The target is a HEPN domain-containing protein from the TACK group.

Target sequence: MKTELETAREILQYAVEELERALKTKDIFLYRNAADKAFLALVLTINAYIATQTGIVPRSHAERRKMLRELGREDLRALYSDLMKTLREEAFYEGVYQPEEVLYAVEKIKRLLEELAVGVR

Starting minibinder: MSLREKLDALRDEFLRVLVRHPQYKEAAASGGGSSSREAAEEAKKDAAELQVLYQQIQAVKKQIIAENQ

This is the structural model for those sequences.
Amino acid sequence: MKTELETAREILQYAVEELERALKTKDIFLYRNAADKAFLALVLTINAYIATQTGIVPRSHAERRKMLRELGREDLRALYSDLMKTLREEAFYEGVYQPEEVLYAVEKIKRLLEELAVGVR
Amino acid sequence: MSLREKLDALRDEFLRVLVRHPQYKEAAASGGGSSSREAAEEAKKDAAELQVLYQQIQAVKKQIIAENQ
Repeated sequence: MKTELETAREILQYAVEELERALKTKDIFLYRNAADKAFLALVLTINAYIATQTGIVPRSHAERRKMLRELGREDLRALYSDLMKTLREEAFYEGVYQPEEVLYAVEKIKRLLEELAVGVR
Repeated sequence: MSLREKLDALRDEFLRVLVRHPQYKEAAASGGGSSSREAAEEAKKDAAELQVLYQQIQAVKKQIIAENQ
């Protein structure tokens, strides 16, 4: 999990840098890609947590949501679903330009990474 | 299979290969010798697989964006 979380942090940093460039240049395609990259970091983070708890790496959004429920982590399940809506559905798929929402989603992922890195949850 | 489902599957596979690579490097760093060379060959295969998956992911993203215009 420690190595996976460090990789997720690196991916998230690349997403932030890409998002900043997108905002400067008003490049909607770069913005959509940055949001998707942040979502990739989230998926890696959740996969790493679940694998540590169960020994199984989920291979779908449905499986991740189901396994988080089975682990009693409704908080992470709700967070995952909320961030999937913001980053994957609205920003990437629909191209909705809401930089404040994407930046807030990134902050939530950073907080999750910090909490899981402490190793107590 | 929808493009969205295809993209999700490609991402999950990409992450599966990606996390294998860091652990592989740690094993190689501690091993040395011929096991170190085998570790290096596995890293090259993982890097090549990641590049293929990355290109597939980018292609699907382009299709999704094109369909939404």

All structures and binding effects described here were predicted by computer, and none was measured in a lab.

The first step was E13D on the binder's first helix, and predicted affinity stayed about level. Neither glutamate nor the shorter aspartate kept up a contact with the target, so there was probably little to gain or lose. The starting design remained the parent sequence.

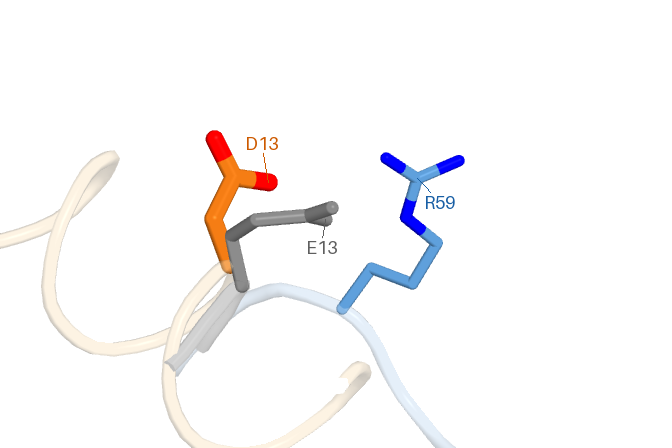
E13D near target R59, with the old side chain in gray, the new one in orange and the target in blue. These views use one predicted model apiece and draw its polar contacts as dashes; the description keeps to bonds found in a majority of the models.

D12N+Q58S came out behind in the prediction. Binder D12, on helix 1, had rested against target R59 and formed a salt bridge with target R64, while Q58, on helix 2, only grazed target N33. The variant could not be placed reliably on the target. Asparagine lacks the charge needed for that salt bridge, which made it the likelier cause, but this step did not separate the mutations. Both were dropped.

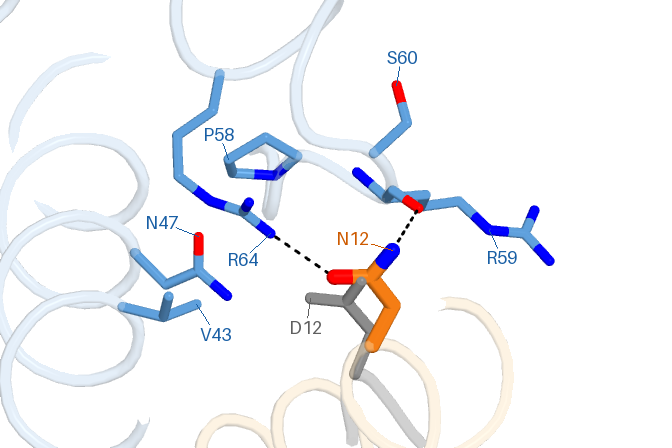
D12N with the surrounding target residues, including R59, S60 and R64.

With F14V on helix 1, predicted affinity decreased. The phenylalanine had lain against target L40, and the valine variant gave no trustworthy bound arrangement. A small, beta-branched side chain may fall short of that leucine, and it also suits a helix less well. F14 stayed.

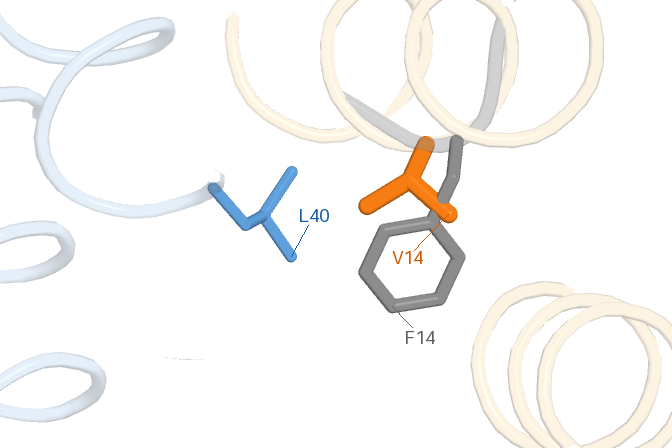
F14V beside target L40.

Next came D12E+E38R, and predicted affinity was far higher. Binder E12 made the same contacts as D12, lying against target R59 and pairing with R64. Position 38, on the binder's second helix, had no lasting target contact before or after. Glutamate's extra methylene might allow a more comfortable salt bridge, or the change at 38 might act through overall charge, but the contacts did not explain so large a gain. Both mutations entered the parent sequence.

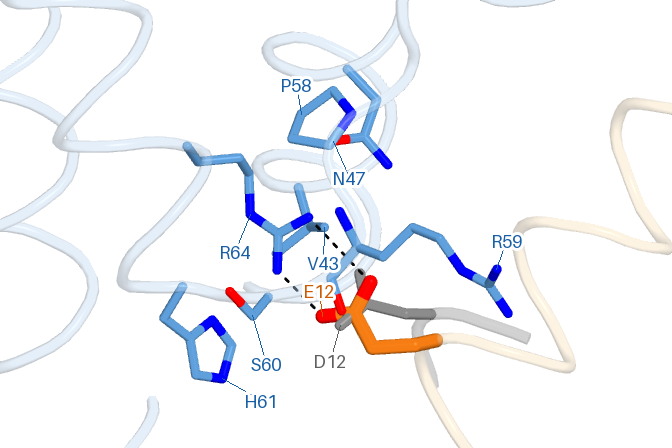
D12E among target residues including P58, R59, H61 and R64.

E12A was predicted to destabilize the complex severely. Alanine removed both the carboxylate that paired with target R64 and most of the side chain that met R59, and the binder's placement became uncertain. Together with the earlier asparagine variant, this suggested that the arginine-rich patch favors an acidic partner. E12 was retained.

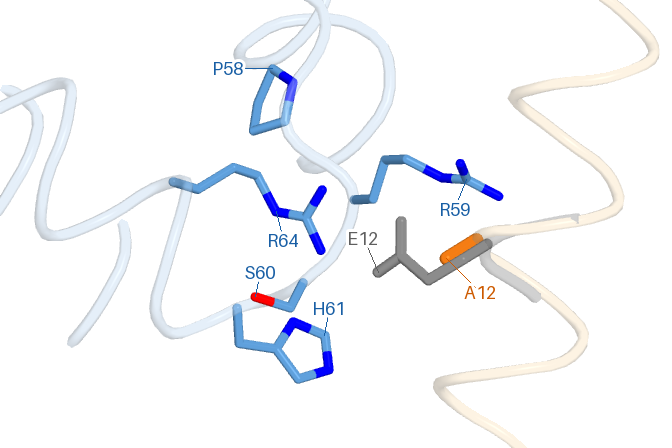
E12A laid onto the earlier design's pose, near target R59, H61 and R64.

K61H, on helix 2, ranked far worse than the parent sequence. The lysine had hydrogen-bonded to target N33, formed a salt bridge with D36, and leaned on D36 and F92. No dependable complex emerged for histidine. Its short, polar and mostly uncharged ring plausibly replaced neither the lysine's charged tip nor its flexible hydrocarbon stem, and it was not kept.

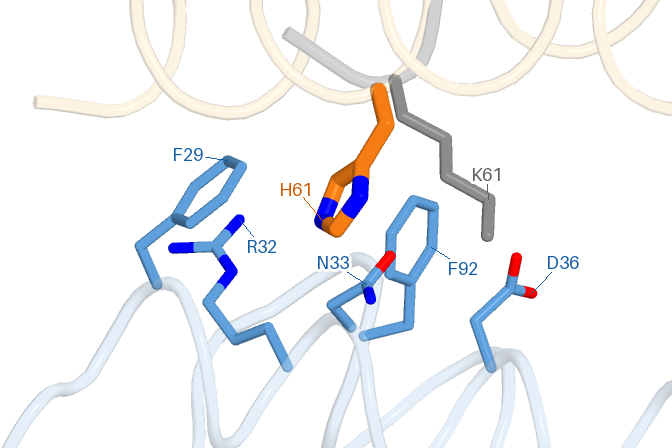
K61H with target F29, R32, N33, D36 and F92.

L18F, on helix 1, lowered predicted affinity sharply. Leucine had touched target T7, and phenylalanine touched both T7 and L44, so the contacts alone did not account for the loss. The rigid ring may have fitted poorly between the helices, since reaching more of the target need not mean fitting it better. The parent sequence kept L18.

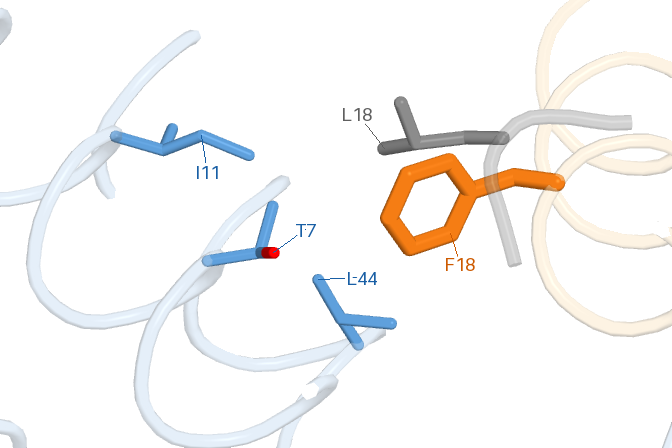
L18F alongside target T7, I11 and L44.

R38Q made no clear difference to the prediction. Neither residue engaged the target steadily, although elsewhere binder Q69 lost its contact with target F29. Arginine itself therefore seemed unnecessary for the earlier gain from D12E+E38R. That pointed toward E12, without excluding a benefit from removing the original E38. R38 stayed in place.

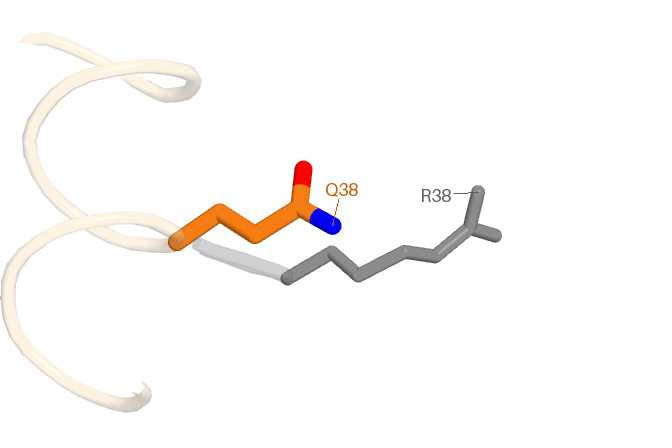
R38Q, with no target residue near enough to be drawn.

The next step, R11E on helix 1, came out ahead in the prediction. Arginine had formed a salt bridge with target D36 while sitting near the positive target R88. Glutamate reversed this, pairing with R88 and sitting near the negative D36, and both side chains touched target L40. Binder L7 also gained contact with target R88, and binder K62 met target F29 as binder Q69 left it. Pairing with R88 may have helped this region settle, though one repulsion had been traded for another. R11E was carried forward.

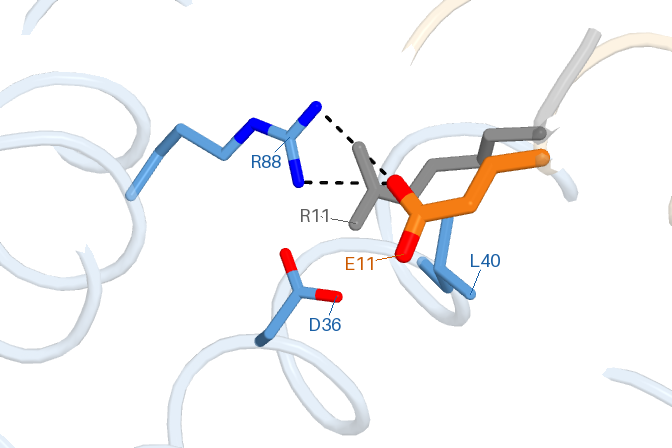
R11E with target D36, L40 and R88.

Predicted affinity fell steeply with L7P, which was discarded. This helix 1 leucine had nestled against target R88 and F92, whereas proline only brushed Y93. The binder shifted: its D8 lost a hydrogen bond to target H61, and its K61 lost the hydrogen bond to target N33 and the packing against D36, ending up near the like charge of R88. Lost hydrophobic contact and proline's tendency to disrupt helices could both have contributed.

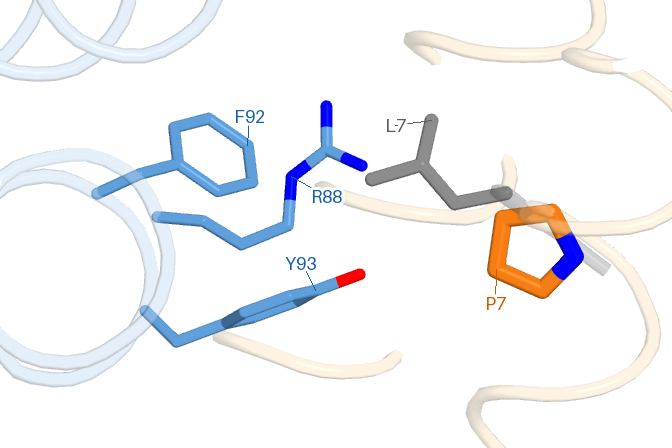
L7P next to target R88, F92 and Y93.

E11K ranked about even with the parent sequence. Lysine kept the contact with target L40 and formed a salt bridge with D36 in place of R88. Target R88 also lost its contact with binder L7 and lay near the like-charged binder R4. Because a positive residue did about as well as glutamate, charge reversal alone could not explain the R11E result. Position 11 seemed able to use either charged neighbor, with arginine's bulkier head perhaps fitting less well. E11 remained.

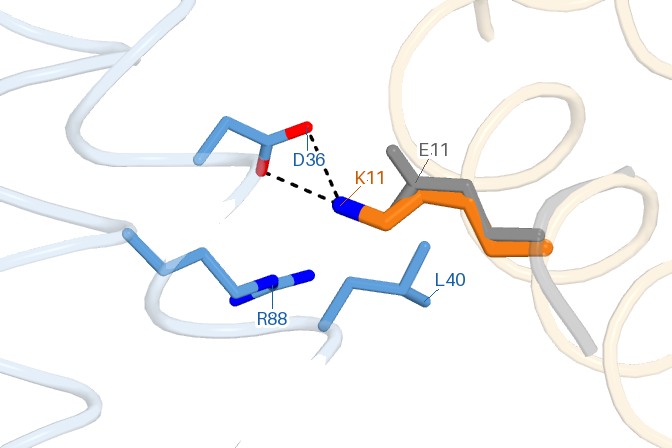
E11K with target D36, L40 and R88.

H21Y+K61I left predicted affinity essentially unchanged. Position 21, on helix 1, had no persistent target contact as either residue. Isoleucine at 61 gave up the lysine's polar bonds to target N33 and D36 and sat against the rings of F29 and F92. Hydrophobic packing may have made up for those bonds in a way histidine could not, although a contribution from H21Y could not be excluded. Neither mutation was adopted.

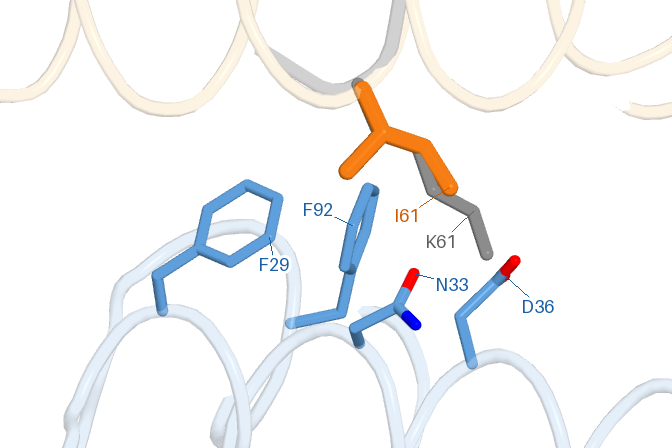
K61I among target F29, N33, D36 and F92.

Q58S on its own was neutral in the prediction and was not retained. Glutamine had only skimmed target F29 and N33, and serine made no regular contact. Although the parent sequence had changed in the meantime, this supported the inference that D12N had caused the decline with D12N+Q58S.

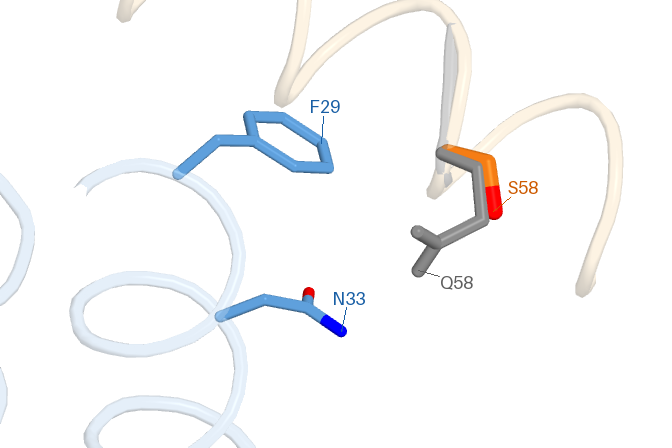
Q58S near target F29 and N33.

A29K+S34G came out neither ahead nor behind. Binder positions 29, on helix 1, and 34, on helix 2, had no sustained contact with the target in either version, which probably explained why an added charge and a more flexible backbone were tolerated. The parent sequence stayed as it was.

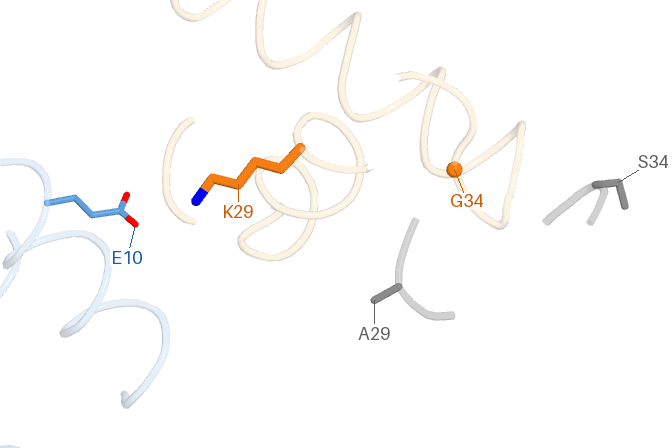
A29K+S34G with target E10, the old binder laid onto the new pose.

L7E was predicted to destabilize the complex greatly. Glutamate formed a hydrogen bond to target Y93 but gave up the leucine's packing against R88 and F92. The binder shifted again, with its E11 leaving target L40 and its K61 undergoing the same changes as with L7P. Since glutamate is comfortable in a helix, the two results together suggested that the hydrophobic side chain itself helped hold the binder in position. L7 was kept.

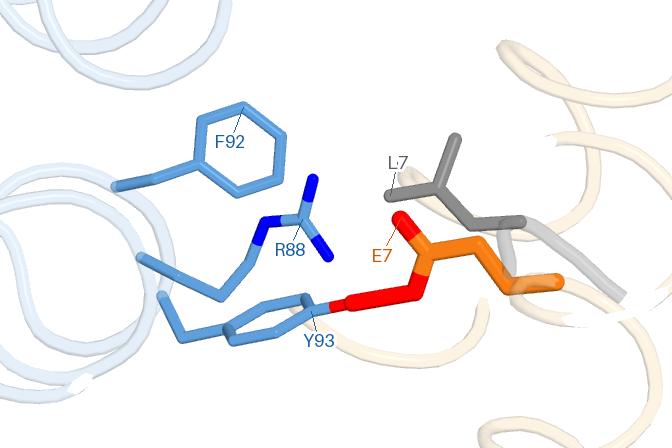
L7E next to target R88, F92 and Y93.

With R4K+S34G, predicted affinity hardly moved. Binder R4, early in helix 1, had formed a salt bridge with target E89 and rested on Y93. Lysine kept only the Y93 contact, and position 34 again stayed out of the interface. The E89 salt bridge thus appeared dispensable, as ion pairs exposed to water often are. Neither mutation was carried forward.

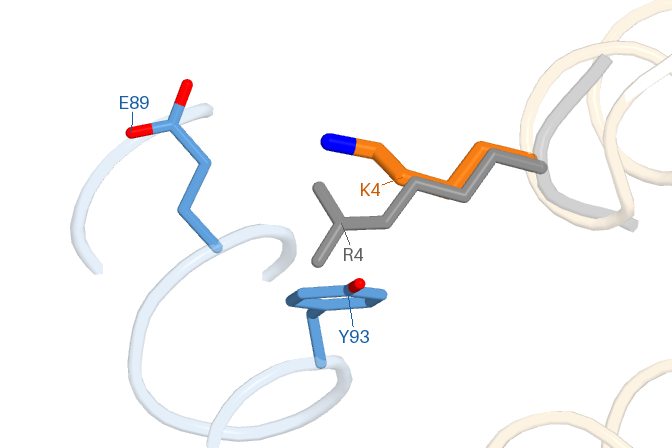
R4K beside target E89 and Y93.

P22N, on helix 1, increased predicted affinity. Proline had no steady partner in the parent sequence, while asparagine hydrogen-bonded to target T7. Nearby, binder Q23 came against target T3 and binder E26 formed a hydrogen bond to it, while binder K62 lost contact with target F29. The new polar contacts suited this threonine-bearing stretch, and removing proline may also have let the helix lie closer to it. P22N joined the parent sequence.

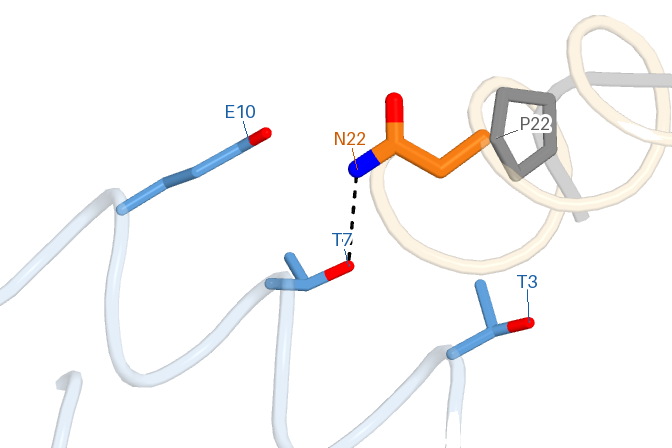
P22N with target T3, T7 and E10.

E26A had no appreciable effect on the prediction. Alanine lost the hydrogen bond to target T3, and binder K62 regained its contact with target F29. The E26 hydrogen bond was therefore unlikely to be the main reason P22N had helped. The parent sequence kept E26.

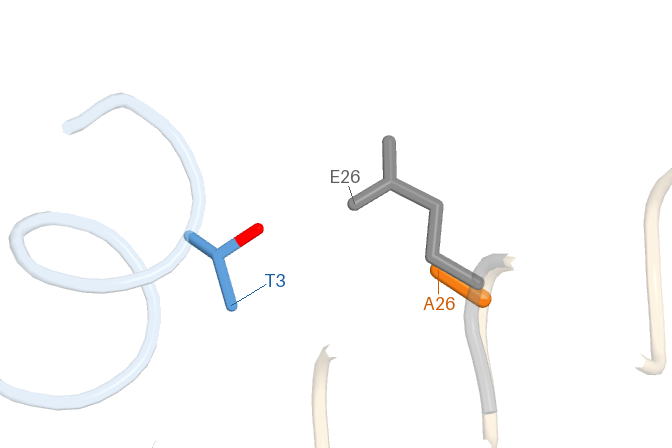
E26A near target T3.

I65V, on helix 2, ranked level with the parent sequence and was not taken up. Valine preserved the isoleucine's contacts with target F29 and R32, and binder K61 and K62 both gained contact with F29. A slightly smaller hydrophobic side chain was apparently enough for this patch.

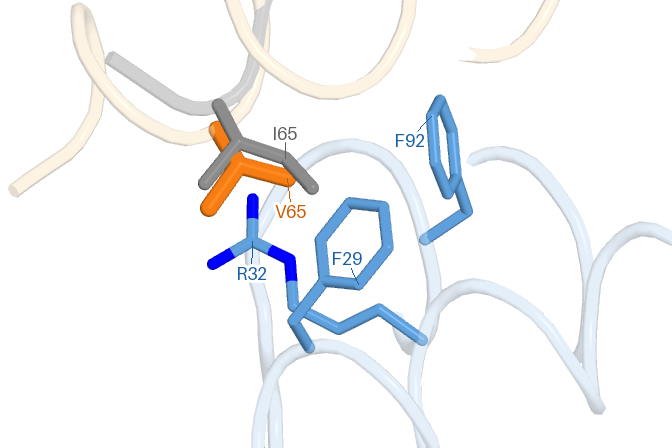
I65V with target F29, R32 and F92.

The best design overall carried R11E+D12E+P22N+E38R. Its predicted affinity was far higher than that of the starting design, and its interface was modelled with confidence.

Final sequence: MSLREKLDALEEEFLRVLVRHNQYKEAAASGGGSSSRRAAEEAKKDAAELQVLYQQIQAVKKQIIAENQ

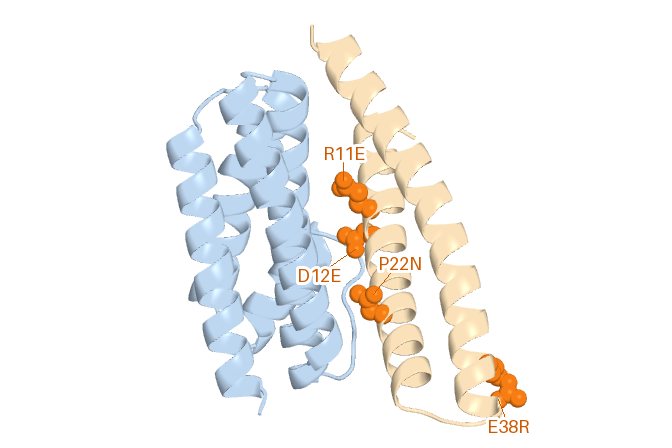
The whole final complex, with the target in pale blue, the binder in pale orange and the side chains that differ from the start as orange spheres.

For this target, the predictions favored a first helix that combined hydrophobic anchors with acidic side chains. The clearest preferences were leucine at binder position 7, against target F92, and an acid at 12, probably best as glutamate, facing target R59 and R64. At binder position 11, glutamate ranked above arginine and lysine did about as well as glutamate. Asparagine at 22, within hydrogen-bonding reach of target T7, was preferred to proline. Binder D8, bonded to target H61 and R88, and binder L15 and V19, against the target's L40, V43 and L44 patch, also lined the interface but were never varied.

On helix 2, the predictions accepted lysine at 61, or isoleucine when it came with H21Y, both of which reached target F92. Either isoleucine or valine served at 65, against target F29 and R32. Binder I64 and N68 met the target around Y93 and went untested. The substitutions tried at binder positions 4, 13, 21, 26, 29, 34 and 58 appeared to matter little, as did glutamine for arginine at 38.

The changes the predictions disfavored were proline or glutamate at binder position 7, loss of the negative charge at 12, shrinking F14 to valine, enlarging L18 to phenylalanine, and histidine at 61.